# Designing a minibinder against a Pseudonocardia DUF222 protein

The starting design is a helical minibinder of 72 residues. Its target is a DUF222 domain-containing protein from Pseudonocardia, possibly just one domain of it. All structures and outcomes here are a structural model's predictions, plausible but untested by experiment.

Target: MPTGRLAPAQRLLTEALDTLDHAAGPAAGDTEMLSVLTVCEGAARRLDLIAVHTVAALQRRGVFADRGYRNPIGAVADLLGCEWADARRRVLGAQQVCQRVGLDGTVLPPRLPATAAAFEDGRIGLRHVEVIGKVLGTD

Starting design: DALAAFAFDALFKIDASDEIIKEVVKAYLENGDNGKSKDKIIKKLEKRKEAAKSPKIKEFLSKVIEFYKELR

The predicted pose of the binder on its target:
């Protein structure tokens, strides 16, 4: 990921979410409300993609171990203040759909390339990735 | 093997694309297939397809069976 322009990104995200919230106001018609719901789902999938990529990068860099965590799921749960299941979903998702790095530094494709492509494109969400992982017994 | 047939029902419920279904089939074939397992899985999937009442589930299972046959 490029180095930090986080503060500008946070301002833009806040403005976009406020606008979306106002678009779903009392004056919105049914078609507009359905569109807002669809936009919200797409945005949530995109945020999950970024989060999953970030978890993969933090794990690769050894950041969780540097902070004293032995278990990356526990680290994510603690750092985000989220339930174990939510943290697990992100950590296992990262293992399944992100590029991997071998011991020799070789970049390897995701364990589930077709699933990863669909997730990257927003055609499926993180919960769909979780189902596929359970079906394969890789979680 | 009956467990595998129910696992594919989960893929139907999430409306998995052909590429994802093929990915799962390839993984099953790699993990346990010695030729005999493949034929047994196809036979069980055919029985599941025959028992299914929904035309959409029948069509989905036909697709899964076809992928198993193609990825010999």
């Amino acid at each position: 990921m490029p180095t930090g322009r986080l503060a500008p990104a946070q301002r833009l995200l806040t403005e976009a979410l406020d606008t979306l919230d106002h678009a779903a106001g009392p004056a919105a018609g049914d078609t507009e409300m359905l569109s807002v719901l669809t936009v919200c789902e797409g945005a949530a999938r995109r945020l999950d993609l970024i989060a999953v990529h970030t978890v993969a990068a933090l794990q690769r860099r050894g950041v969780f171990a540097d902070r004293g965590y032995r278990n990356p799921i526990g680290a994510v749960a603690d750092l985000l203040g989220c339930e174990w299941a939510d943290a697990r979903r992100r950590v296992l998702g990262a293992q399944q759909v992100c590029q991997r790095v071998g011991l020799d530094g070789t970049v390897l494709p995701p364990r589930l390339p077709a699933t990863a492509a669909a997730f990257e494109d927003g055609r499926i969400g993180l919960r769909h990735v979780e189902v596929i992982g359970k079906v394969l017994g890789t979680d | 093997d009956a467990l595998a047939a129910f696992a594919f029902d989960a893929l139907f419920k999430i409306d998995a694309s052909d590429e994802i279904i093929k990915e799962v089939v390839k993984a099953y074939l790699e993990n346990g297939d010695n030729g005999k397992s493949k034929d047994k899985i196809i036979k069980k999937l055919e029985k599941r397809k025959e028992a299914a009442k929904s035309p959409k589930i029948k069509e989905f299972l036909s697709k899964v069976i076809e992928f198993y046959k193609e990825l010999r």

The binder meets the target with its first two helices. From helix 1, A7 rests on target V135, and I14 on target H128, V131 and I132. From helix 2, I20 lies against target A114, T115, I124 and I132, while V24 meets target L136 and Y28 touches target V135 and hydrogen-bonds to its backbone. Binder E23 contacts target L112 and A114, and hydrogen-bonds to T115 and to the backbone of A114 and T115.

Each step applies substitutions to the template, the best design so far, and is compared with it. All substitutions are in the binder.

## 1. What does A7R+A27K+G32R+K40A do?

A7 rests on target V135, A27 grazes target L136, and G32 and K40 have no lasting contact. The variant is predicted to strengthen binding and becomes the template.

K27 lies along target L112 and L136 and hydrogen-bonds to the backbone of target R111, so its longer reach may explain the gain. R7 stays on V135, joined by binder F8 and L11, while R32 and A40 make no steady contact. Binder E19 picks up target A114 as I20 leaves it, and Y28 loses its hydrogen bond.

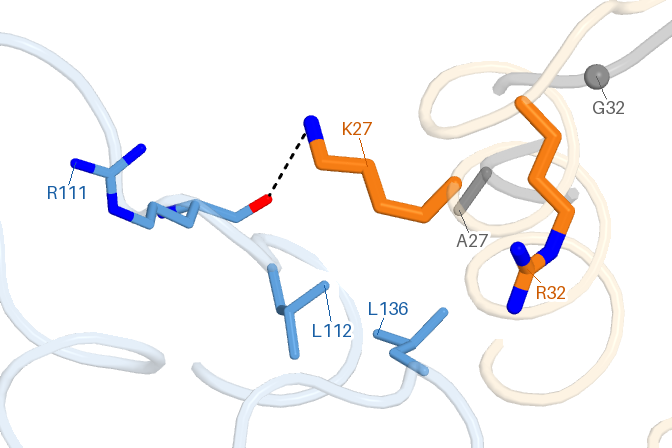
A27K and G32R with target R111, L112 and L136, showing old side chains in gray, new ones in orange and target residues in blue. The close-ups each come from a single predicted structure, whose polar contacts are dashed; the discussion ignores those that don't recur across predictions.

## 2. How does F8L+L11E+E23Y+N31L fare?

F8 and L11 cover target V135, E23 bonds to target A114 and T115, and N31 brushes target L136. By the model, this variant is far less likely to bind.

It has no reliable placement. Plausibly, E11 puts charge against a nonpolar surface, and tyrosine cannot reproduce the glutamate's hydrogen bonds.

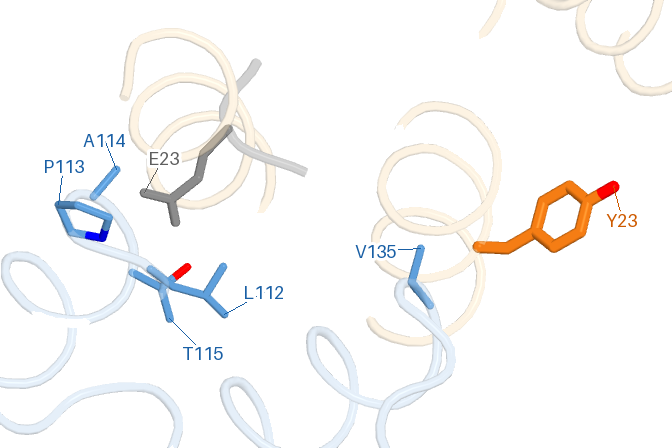
E23Y overlaid on the template's pose, with target L112 through T115 and V135.

## 3. What follows from L11I+E23A+V24Y+Y28W?

L11 touches target V135, E23 holds target A114 and T115, and V24 and Y28 meet target L136. The variant comes out far behind in the prediction.

The model cannot settle where it sits. Alanine removes E23's bonding group, and the larger residues at 24 and 28 may crowd L136.

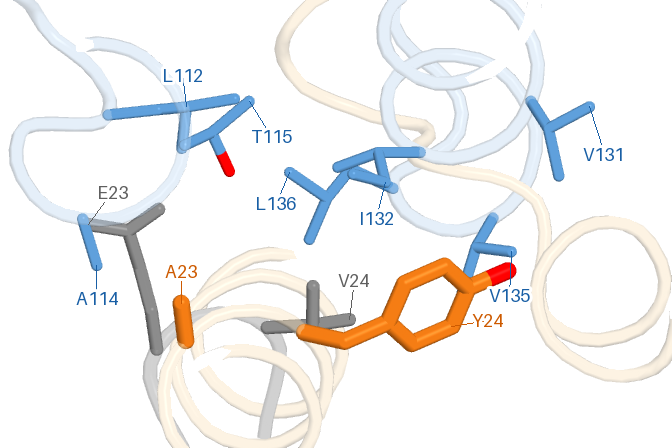
E23A and V24Y overlaid on the template's pose, near target A114, T115, V135 and L136.

## 4. Where does R7A+L11M+I20L+Y28V lead?

R7 and L11 lie on target V135, I20 on target I124 and I132, and Y28 on target L136. The substitutions are predicted to destabilize the complex greatly.

The binder shifts: L20 moves to target A114 and T115, V28 to V135, and A7 and M11 only skim the surface. Binder L3 and F6 gain contacts while F8 and I14 lose some. Since all the new residues are nonpolar, shape probably matters as well as hydrophobicity.

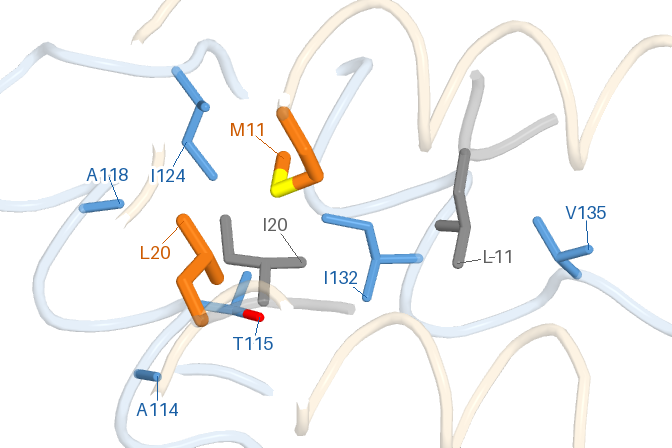
I20L and L11M with target A114, T115, I124, I132 and V135.

## 5. What happens with R7W+E23Y+V24Y+K27A?

R7 touches target V135, E23 bonds to target A114 and T115, V24 meets target L136, and K27 reaches target R111, L112 and L136. Predicted binding weakens sharply.

No dependable arrangement emerges. Helix 2 gives up both E23 and K27 while taking on bulky rings, which likely spoils its fit.

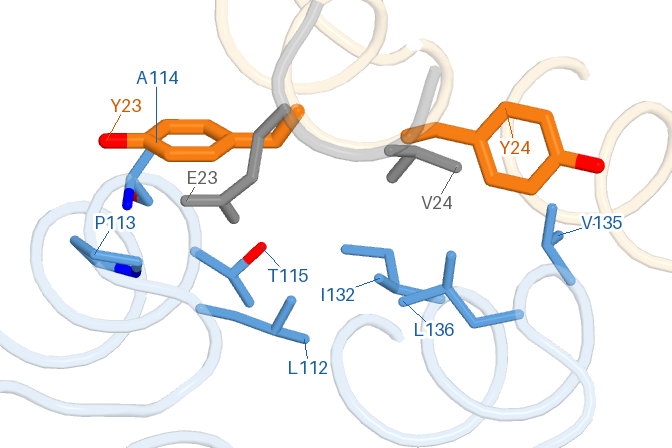
E23Y and V24Y overlaid on the template's pose, near target A114, T115, I132 and L136.

## 6. What is the effect of E23W+K27E?

E23 and K27 both touch target L112 and hydrogen-bond to nearby backbone. The pair leaves the design far behind in the prediction.

Its position becomes uncertain. Tryptophan cannot accept hydrogen bonds as glutamate does, and E27 cannot donate one as lysine does, so either could be responsible.

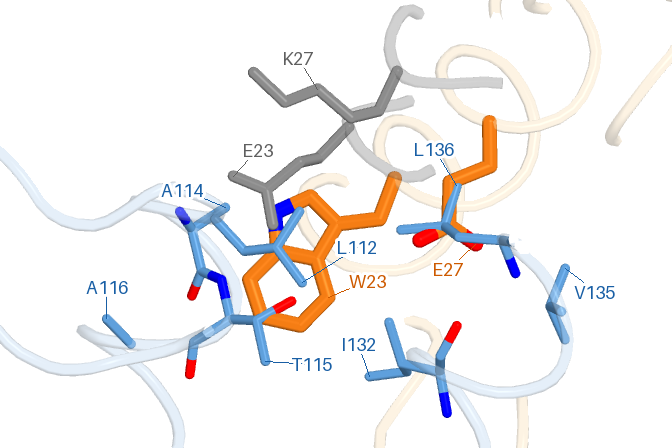
E23W and K27E overlaid on the template's pose, near target L112, A114, T115 and L136.

## 7. How does F8S+A10G+E19T+V24T compare?

F8 covers target V135, A10 grazes target V131 and V135, E19 touches target A114, and V24 meets target L136. The model finds binding much less likely.

Even with E23 intact, it cannot place the binder reliably. S8 and T24 reduce nonpolar cover, and glycine may loosen helix 1.

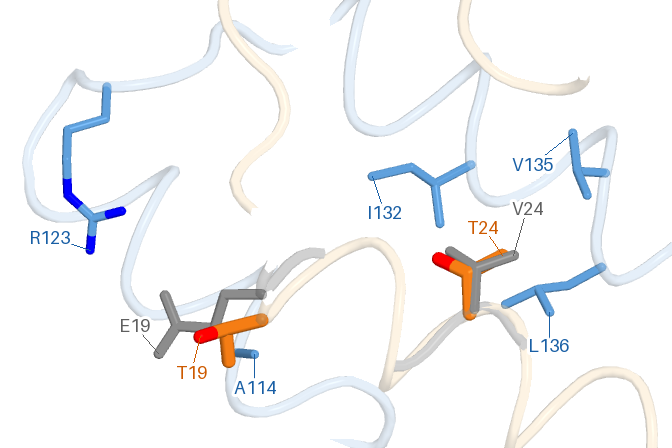
V24T and E19T with target A114, R123, I132, V135 and L136.

## 8. What does D1G+A10L+V25A+D39E change?

Of these residues, only A10 reaches the target, lightly, at V131 and V135. The variant comes out ahead in the prediction and is the new template.

L10 settles against both valines, while binder R7 leaves V135. Filling that nonpolar gap may help, though the other substitutions, still off the interface, could contribute.

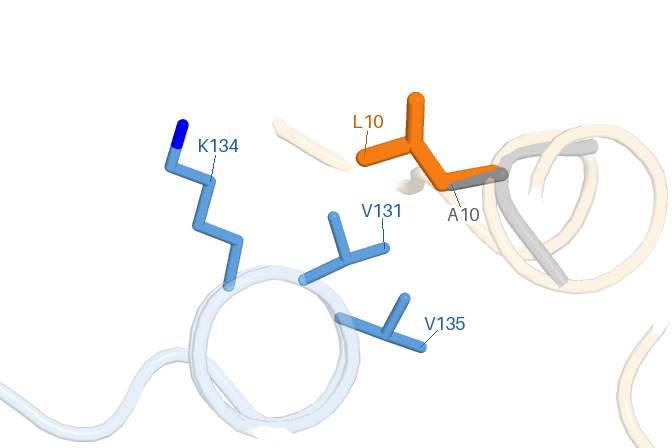
A10L with target V131, K134 and V135.

## 9. What comes of A4P+L10K+K26A+V64A?

L10 covers target V131 and V135, and the others have no steady target contact. Binding is predicted to weaken greatly.

K10 keeps V135 but loses V131. Binder R7 regains V135, V24 loses it, and E19 leaves target A114. Lysine may suit the valines poorly, and proline in helix 1 may disturb the fold.

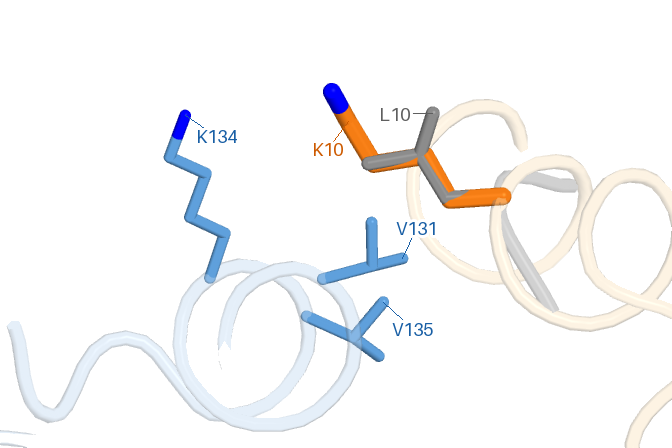
L10K with target V131, K134 and V135.

## 10. What about L10A+K13Y+A25M+E39D?

Again only L10 touches the target, at V131 and V135. The prediction comes out about level, and the template stays.

A10 merely brushes the valines, binder R7 returns to V135, and K27 loses its hydrogen bond. Leucine at 10 therefore seems dispensable in this combination, which cautions against crediting it alone for step 8.

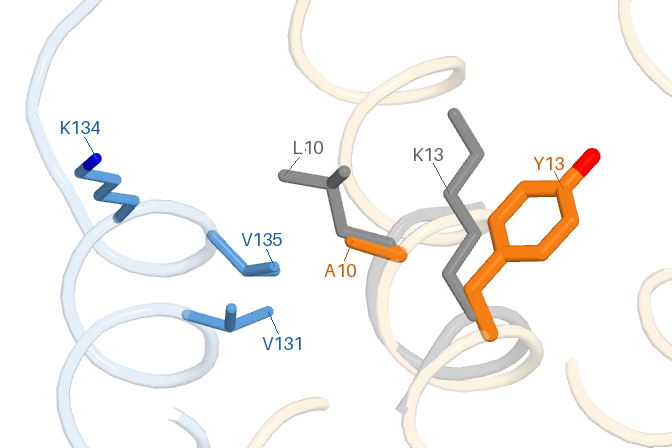
L10A and K13Y with target V131, K134 and V135.

## 11. How does F8K+L10Y+I20V+N31L turn out?

F8 and L10 share target V135, I20 sits against target T115, I124 and I132, and N31 skims target L136. The modelled complex is strongly destabilized.

The binder finds no clear seat. K8 brings charge to a nonpolar patch, Y10 may be too bulky, and V20 may underfill its site.

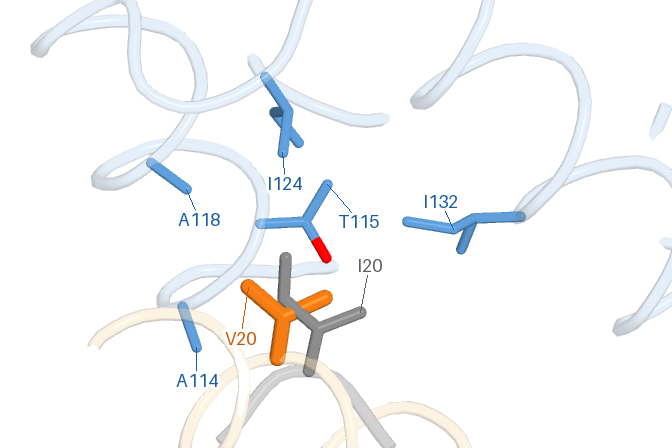
I20V with target A114, T115, A118, I124 and I132.

## 12. What results from F8L+L10Y+E19A+E23Y?

F8 and L10 touch target V135, E19 meets target A114, and E23 bonds to A114 and T115. The design falls far behind in the prediction.

Its placement is unresolved. Losing E23's bonds is a likely cause, though the changes around V135 may add to it.

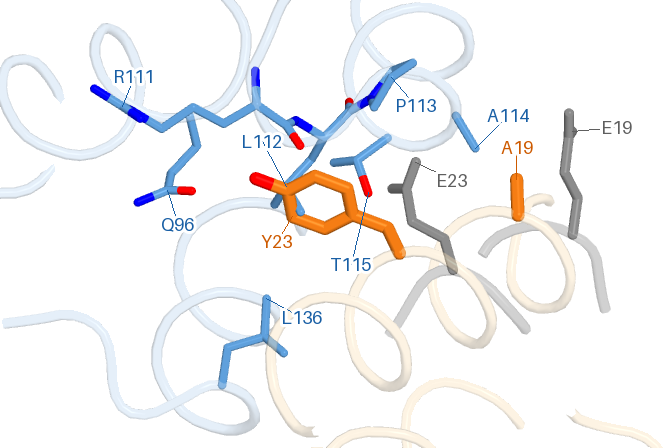
E23Y and E19A overlaid on the template's pose, near target R111 through T115.

## 13. What does I14L+E23D bring?

I14 rests on target H128, V131 and I132, and E23 bonds to target A114 and T115. By the model, binding becomes far less likely.

Both substitutions are conservative, yet no trustworthy pose remains. Aspartate keeps the charge but may be too short to reach, and leucine branches differently from isoleucine.

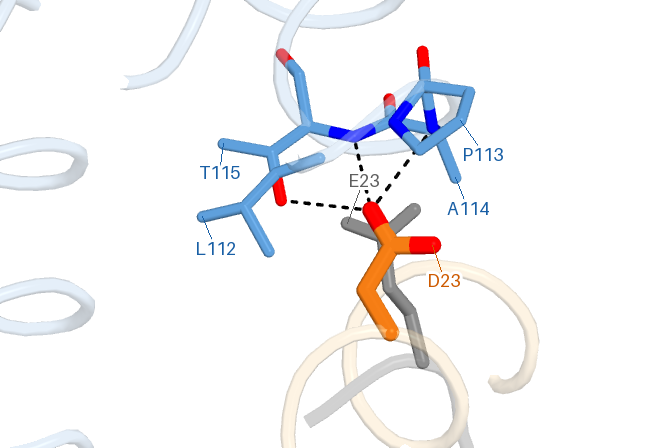
E23D with target L112, P113, A114 and T115.

## 14. Where does L10S+I14Y+V24E+N31K leave the design?

L10 and I14 share target V131, V24 lies against target V135 and L136, and N31 grazes L136. The set is predicted to weaken binding severely.

The model loses track of how the binder sits. Polar or charged groups replace nonpolar side chains, and burying E24 would probably be especially costly.

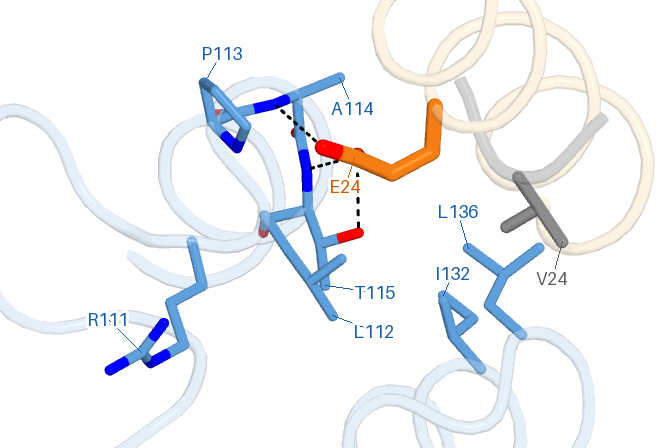
V24E with target R111 through T115, I132 and L136.

## 15. How does L10H+K27H perform?

L10 covers target V131 and V135, while K27 spans target L112 and L136 and bonds to the backbone of target R111. The pair greatly destabilizes the predicted complex.

No firm pose is found. Alanine has served at both positions, so the histidine rings may fit badly, beyond simply losing contacts.

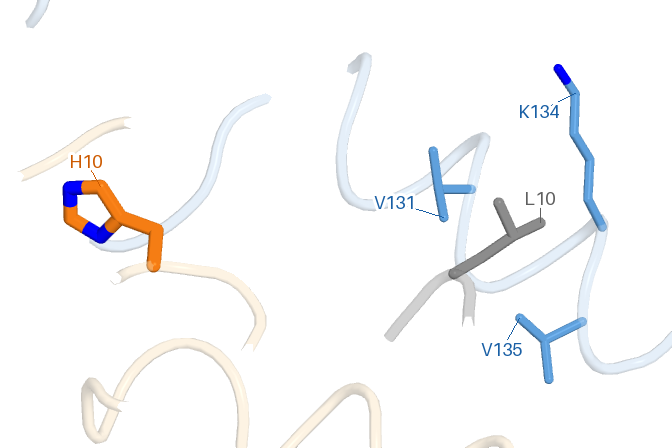
L10H overlaid on the template's pose, with target V131, K134 and V135.

## 16. What happens with D15G+N31L?

D15, in a loop, has no lasting target contact, and N31 brushes target L136. The variant is more likely to bind, by the model, and becomes the template.

L31 only skims target L136 and T138, and G15 stays clear. Binder R32 now hydrogen-bonds to the backbone of L136, V24 gains target I132 as I14 loses it, and K27 loses its hydrogen bond. The substituted residues' own contacts do not explain the gain, though glycine may ease the turn between helices.

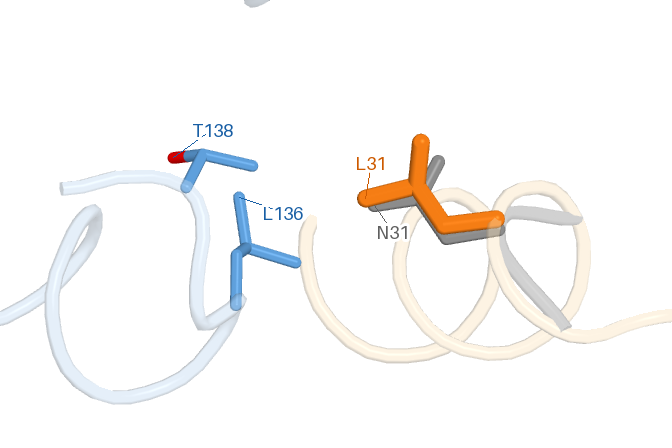
N31L with target L136 and T138.

## What does this target want from a binder?

The best design carries the substitutions of steps 1, 8 and 16 and is predicted to be far ahead of the start, with a confidently modelled interface.

Final design: GALAAFRFDLLFKIGASDEIIKEVAKKYLELRDNGKSKEAIIKKLEKRKEAAKSPKIKEFLSKVIEFYKELR

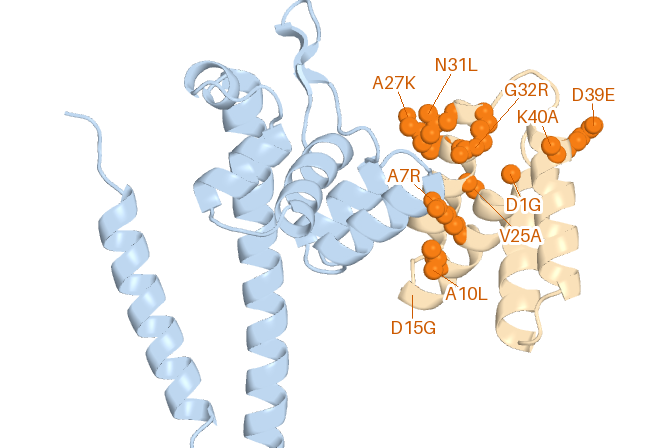
The final complex, with the target pale blue, the binder pale orange and side chains that differ from the start as orange spheres.

The predictions favor glutamate at binder position 23, where it hydrogen-bonds to target A114 and T115, probably capping the start of a helix. Every variant replacing it fares far worse, even with aspartate, although it is never changed alone.

They also favor closely fitted nonpolar side chains: F8 and L11 on target V135, I14 on H128 and V131, I20 on I124 and I132, and V24 and Y28 on L136. Position 10 takes leucine or alanine. At the edges, long basic residues suit the model: K27 lies along target L112 and L136, while R7 and R32 bond to the backbone of target K134 and L136, respectively.

The predictions argue against charged or polar groups in the nonpolar center, added rings at 10, 23 or 24, and assuming that similar hydrophobic residues are interchangeable. Because substitutions always come in groups, these preferences remain inferences.